The target was a DUF1330 domain-containing protein from Micromonosporaceae.

Target sequence: MTEKDLLLVAVVEMADGEAEAGQRYEDAVLALLERHGGTLERRMRDTGPAGSEVHVIRFRDRAGLAAYLQDPDRVALRAAVGEAVPTARVLEVRDLPAR

Starting minibinder sequence: SEEKIKERFNNALKNGVAKGSADIHFGLFAFLAKRVPEKKQKKFEKTAKKFFDSVIKQHKKLAAQ

Predicted structure:
């Protein structure tokens, strides 16, 4: 119980008209998670043309999350994508019984 | 240019960066290279250089422990 990790849900919205660039960006930054003790547990994509995504991500601890967000490679990827960088709403969550 | 992006990808592989992650990053930069206006090409190539150099440096740092 006291060793419970950090569980996040991110709702990712692609910039207008830039779904492919945004989705490729997400491919690229999600690949950096493992450096920081992060795991992509689920990745879902809106079936419509907006191409939004929902990610379920687990980190071993908060230090890993902080390091991921500040990773110079992540910063560089954001710079490369520029205006096409997606936005995300991030919730820190915990599981509840389906019932 | 895509040619320069491909050179950086190949260099990352030579330095031991895992092919799976290198392919993903190459795909993004190759896609962007086709879309970047000529006036922004120098900045784009500088950003790509910094990215791949950093990925290689991170790999070497982890390997050295």
């Amino acid at each position: 119980m006291t060793e419970k990790d950090l569980l996040l849900v991110a709702v990712v919205e692609m910039a207008d008209g830039e779904a492919e660039a945004g989705q490729r960006y997400e491919d690229a930054v999600l690949a950096l998670l493992e450096r920081h003790g992060g795991t992509l547990e689920r990745r879902m994509r809106d079936t419509g043309p907006a191409g939004s995504e929902v990610h379920v991500i687990r980190f071993r601890d908060r230090a890993g999350l902080a390091a991921y967000l500040q990773d110079p490679d992540r910063v560089a990827l954001r710079a490369a994508v520029g205006e096409a960088v997606p936005t995300a709403r991030v919730l820190e969550v915990r599981d509840l019984p389906a019932r | 240019s895509e040619e320069k992006i491909k050179e950086r990808f190949n260099n990352a592989l030579k330095n031991g960066v895992a092919k799976g992650s290198a392919d993903i990053h190459f795909g993004l930069f190759a896609f962007l290279a086709k879309r970047v206006p000529e006036k922004k090409q120098k900045k784009f190539e500088k950003t790509a250089k910094k990215f791949f150099d950093s990925v290689i440096k991170q790999h070497k740092k982890l390997a050295a422990q």

All structures and binding outcomes described here were computed rather than measured.

## Candidate 1: V55K

The predicted binding of V55K was about equal to that of the parent sequence, meaning the best design so far. Val55, in the binder's third helix, only grazed target Arg35 and Asp73. Lysine brought a like charge near that arginine, which lost its contact with binder Gln58, while binder His25 gained one with target Leu77. These changes may have offset one another, and valine was retained.

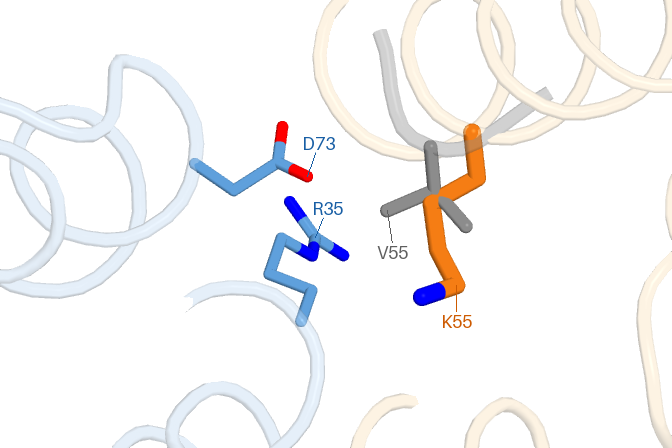
V55K near target Arg35 and Asp73, with the old side chain gray, the new one orange and target residues blue. The close-ups each come from a single predicted structure, whose polar contacts are dashed; a bond that most other predictions lack is treated as absent in the text.

## Candidate 2: F51M

With F51M, predicted affinity worsened. Phe51, in the binder's third helix, had rested against target Asp73 and Leu77, whereas the methionine variant could not be placed reliably. A flexible chain may have been a poor substitute for the flat ring.

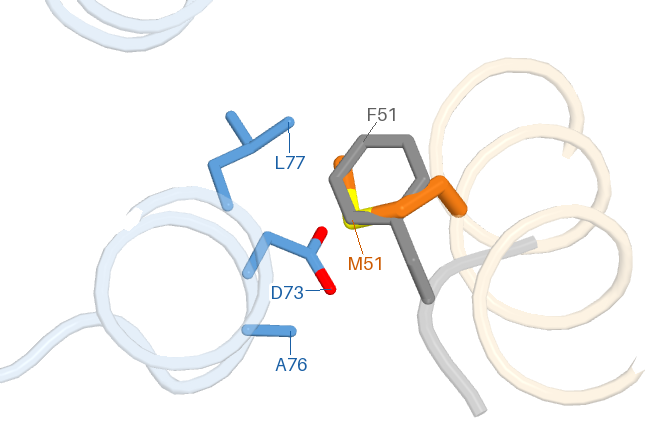
F51M with target Asp73, Ala76 and Leu77.

## Candidate 3: L32Y

When L32Y was made, modelled binding went down. Leu32, in the binder's second helix, had met target Ala80 and Val81, and the variant had no dependable pose. Tyrosine was perhaps too large or polar for this hydrophobic patch.

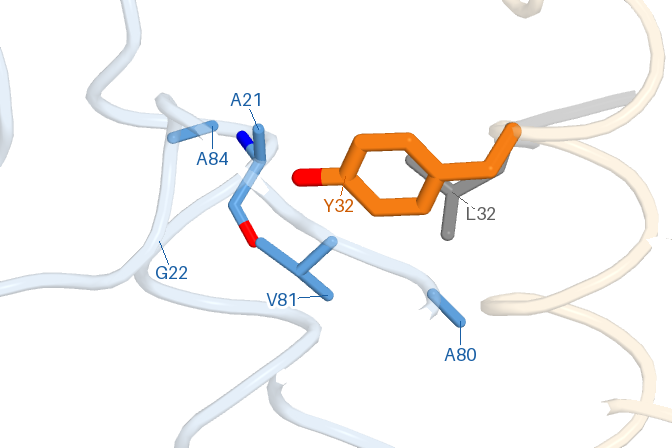
L32Y with target Ala21, Gly22, Ala80, Val81 and Ala84.

## Candidate 4: S21T

The S21T variant was predicted to bind more strongly than the parent sequence and was carried forward. Neither serine nor threonine at this second-helix position touched the target consistently, so the contacts did not explain the gain.

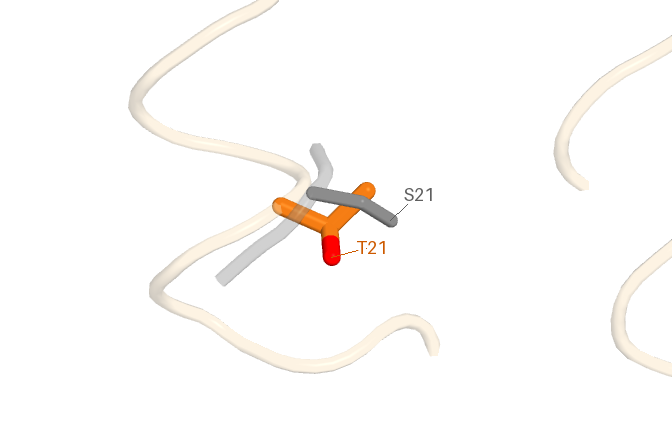
S21T, with no target residue close enough to be drawn.

## Candidate 5: L28F

L28F gave a far tighter predicted complex and joined S21T in the parent sequence. In the binder's second helix, Leu28 had contacted target Arg24, Tyr25 and Val81. Phenylalanine kept these partners and also reached target Ala28, Leu77 and Ala80. Binder Phe29 lost target Ala80, and binder Leu32 lost target Val81, but the broader ring probably more than compensated by filling this largely nonpolar site.

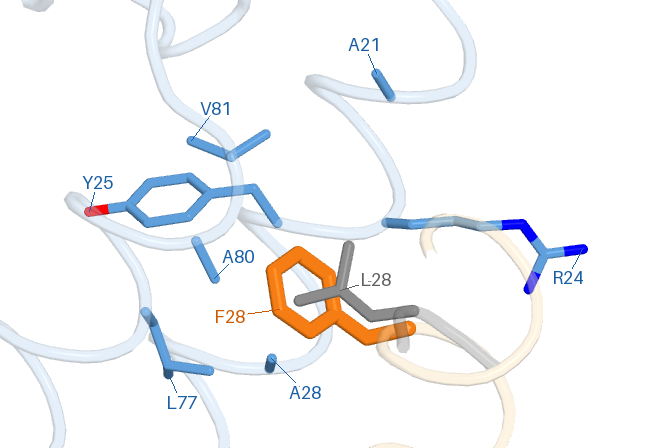
L28F with target Ala21, Arg24, Tyr25, Ala28, Leu77, Ala80 and Val81.

## Candidate 6: R35P

The computed binding of R35P was far worse than that of the parent sequence. Binder Arg35 had formed a salt bridge with target Glu18, and no reliable pose emerged for the variant. Proline removed the charge and may also have distorted the second helix.

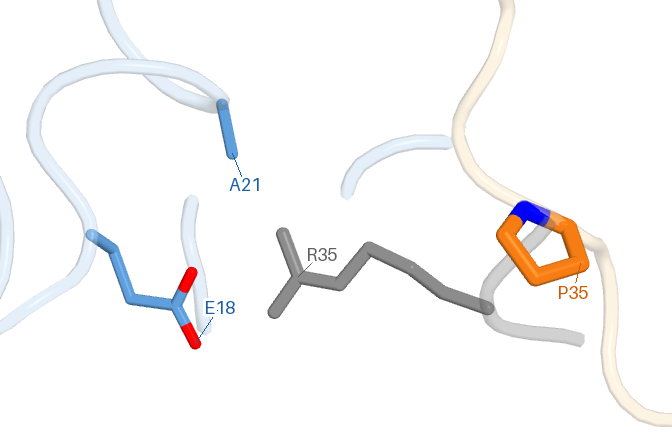
R35P laid onto the earlier design's pose, with target Glu18 and Ala21.

## Candidate 7: F31W

Expected affinity fell with F31W. Tryptophan preserved the packing of binder Phe31, in the second helix, against target Glu20, Ala21 and Arg24, and added a hydrogen bond to that glutamate. Binder His25 also gained a hydrogen bond to the backbone of target Ala28, and binder Thr47 met target Ala76. These added contacts left the decline unexplained.

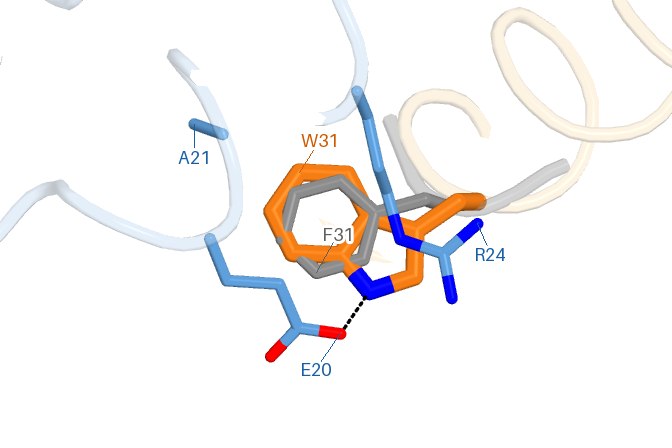
F31W with target Glu20, Ala21 and Arg24.

## Candidate 8: F51Y

Making F51Y lowered predicted binding sharply. The ring moved from target Asp73 and Leu77 to Ala76 and Ala80. Binder Thr21 and His25 gained hydrogen bonds to target Arg35 and Asp73, respectively, while binder Ile24 traded target Asp27 for Leu32. Binder His25 and Phe28 both lost target Ala28. Accommodating the hydroxyl apparently shifted the binder into a poorer fit.

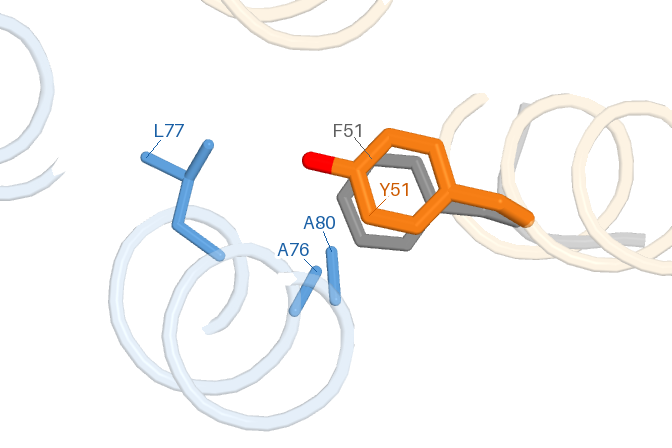
F51Y, the old binder laid onto the new pose, with target Ala76, Leu77 and Ala80.

## Candidate 9: R35F

In the predictions, the R35F variant bound much less strongly than the parent sequence. Phenylalanine could not replace the salt bridge to target Glu18, and the binder's placement became uncertain. Since phenylalanine is compatible with a helix, this pointed to the lost charge as a cause shared with proline.

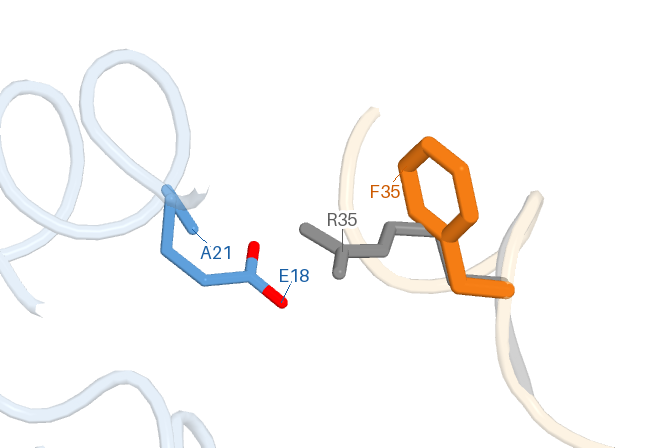
R35F laid onto the earlier design's pose, with target Glu18 and Ala21.

## Candidate 10: I24L

I24L was modelled as a looser binder than the parent sequence. Ile24, in the binder's second helix, had lain against target Asp27 and Ala28, whereas leucine reached only Asp27. The two side chains are equal in size, so their different branching probably mattered.

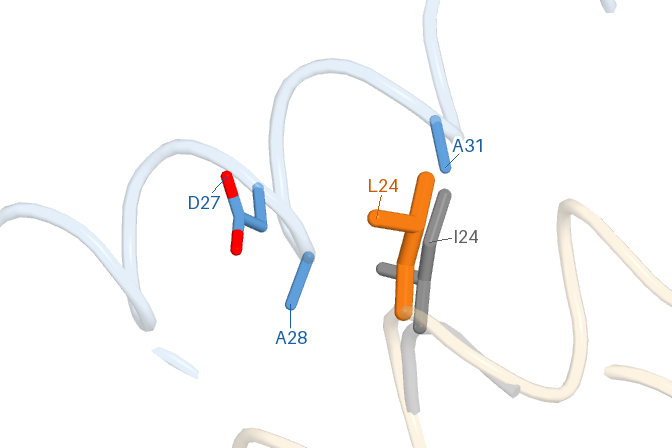
I24L with target Asp27, Ala28 and Ala31.

## Candidate 11: G27E

Predicted binding for G27E roughly matched that of the parent sequence, and the swap was not kept. Gly27, in the binder's second helix, had hydrogen-bonded through its backbone to target Arg24. Glutamate formed a salt bridge with that arginine instead, plausibly an even exchange.

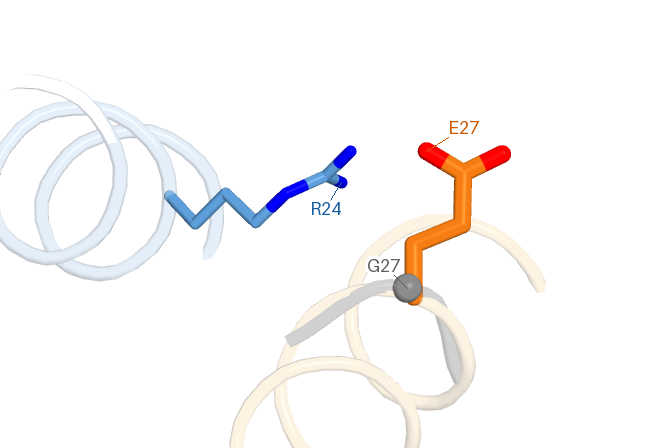
G27E with target Arg24.

## Candidate 12: V55D

Computed affinity worsened with V55D. Where valine had only brushed the target, aspartate formed a salt bridge with target Arg35, and binder His25 gained its hydrogen bond to target Ala28. The cost of stripping water from aspartate, or its weak preference for helices, may have outweighed the charge pairing.

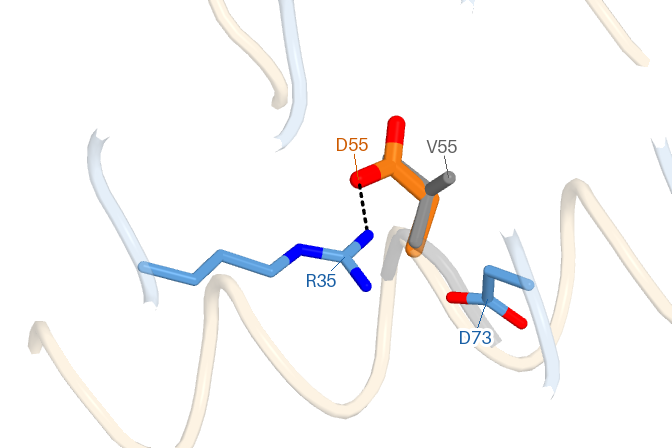
V55D with target Arg35 and Asp73.

## Candidate 13: G27L

When G27L was introduced, expected binding went down. The backbone hydrogen bond to target Arg24 gave way to a glancing contact, although binder His25 bonded to target Ala28 and binder Phe29 regained target Ala80. Unlike glutamate, leucine offered the arginine no polar replacement, which may explain the difference.

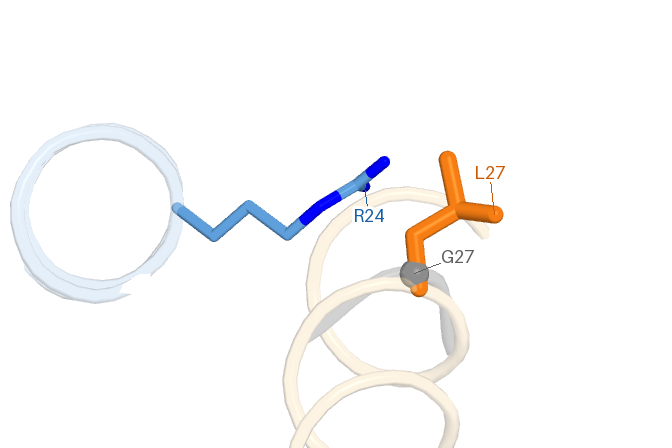
G27L with target Arg24.

## Candidate 14: H25N

The H25N variant was predicted to bind far more weakly than the parent sequence. His25, in the binder's second helix, had sat against target Ala28, which asparagine scarcely reached. Binder Phe29 recovered target Ala80, but this apparently could not make up for the missing histidine ring.

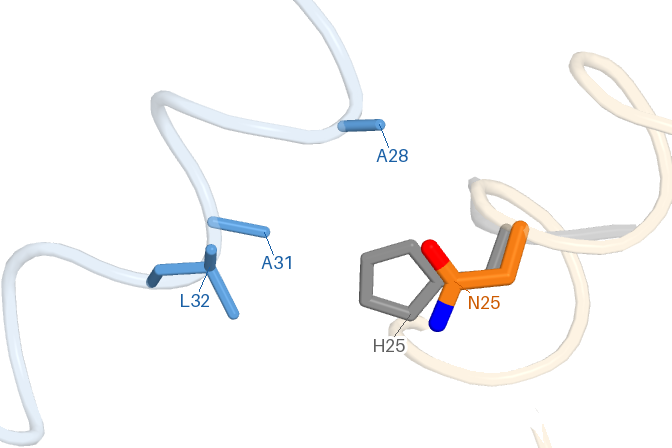
H25N with target Ala28, Ala31 and Leu32.

## Candidate 15: R35V

R35V gave a much looser predicted complex. Valine lost the salt bridge to target Glu18 and made no lasting contact of its own. Three differently shaped, uncharged replacements had now fared alike, strengthening the inference that this position needed arginine's charge and reach.

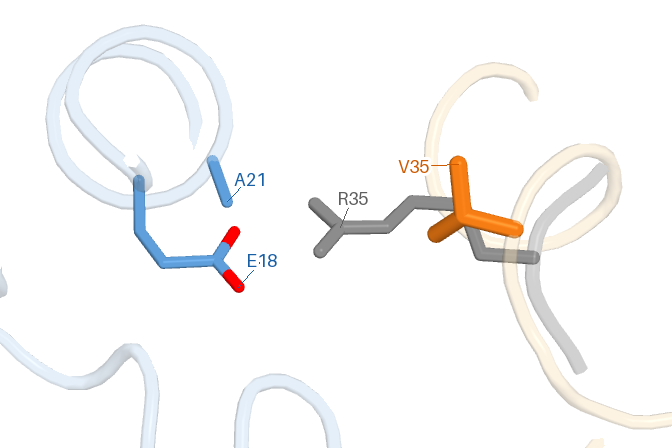
R35V with target Glu18 and Ala21.

## Candidate 16: F29M

Modelled binding for F29M was far below that of the parent sequence. Phe29, in the binder's second helix, had pressed against target Leu77, whereas methionine only skimmed Leu77 and Ala80. Binder Phe28 also lost target Ala80, although binder Leu62 gained target Arg35. The Phe29 ring may have both covered the leucine and braced its neighbour.

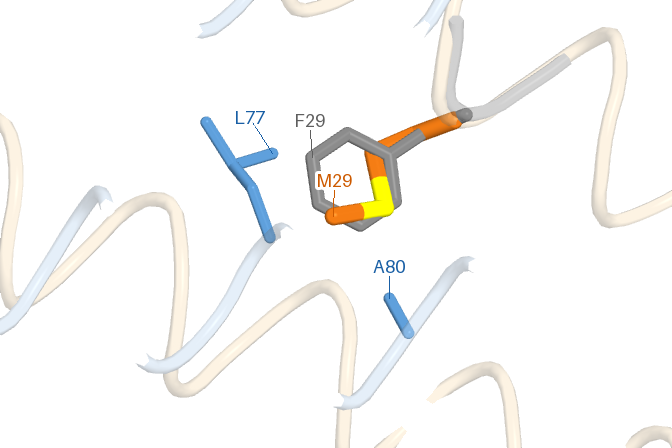
F29M with target Leu77 and Ala80.

## Candidate 17: I24A

Predicted affinity improved with I24A, and the swap was kept. Alanine retained target Asp27 and lost Ala28, while binder His25 hydrogen-bonded to the backbone of target Ala28 and binder Leu62 met target Arg35. Both gains had also appeared in weaker candidates, so they could not alone explain the result. Because leucine had lost the same contact yet fared worse, alanine's small size or its preference for helices was the likelier cause.

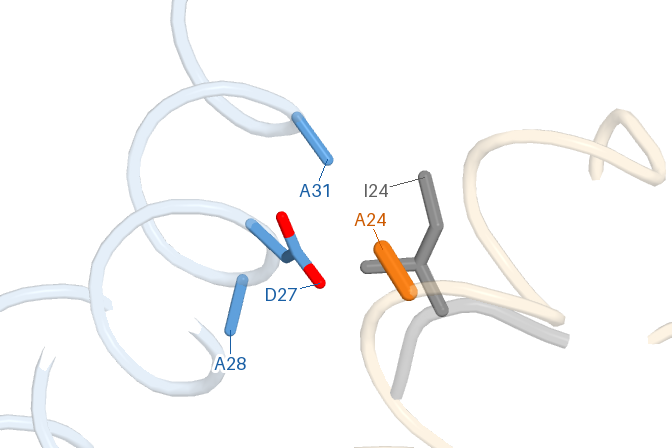
I24A with target Asp27, Ala28 and Ala31.

## The resulting design

The best design combined S21T, L28F and I24A. It had a confidently modelled interface and was predicted to bind far better than the starting minibinder.

Final sequence: SEEKIKERFNNALKNGVAKGTADAHFGFFAFLAKRVPEKKQKKFEKTAKKFFDSVIKQHKKLAAQ

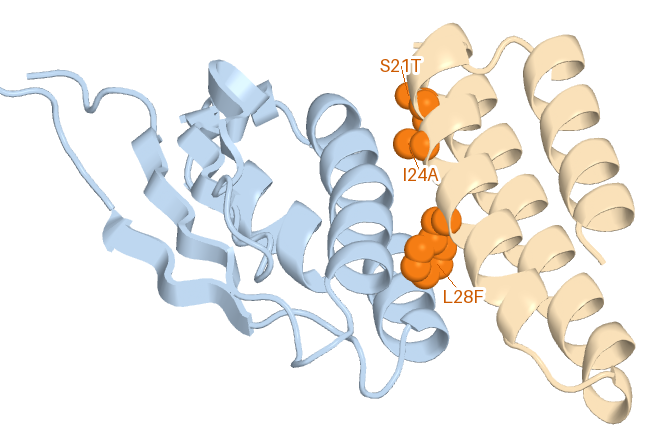
The whole final complex, with the target pale blue, the binder pale orange and the side chains changed by S21T, I24A and L28F as orange spheres.

The predictions favored an aromatic core centred on binder Phe28, spanning target Arg24, Tyr25 and Ala28 on one helix and Leu77, Ala80 and Val81 on another. Around it, they favored binder Phe29 and Phe51 against target Leu77, binder His25 against target Ala28, and binder Arg35 paired with target Glu18. Elsewhere on the binder, they preferred threonine at 21, a small alanine at 24, phenylalanine at 31 and leucine at 32. Position 27 accepted glycine or glutamate, each offering target Arg24 a polar partner, and position 55 accepted valine or lysine.

The predictions disfavored uncharged residues at binder position 35, loss of the rings at 25, 29 and 51, bulkier aromatics at 31, 32 and 51, leucine at 24 or 27, and aspartate at 55. Added hydrogen bonds and salt bridges did not reliably help, and the largest predicted gain came with fuller nonpolar packing between the target's helices.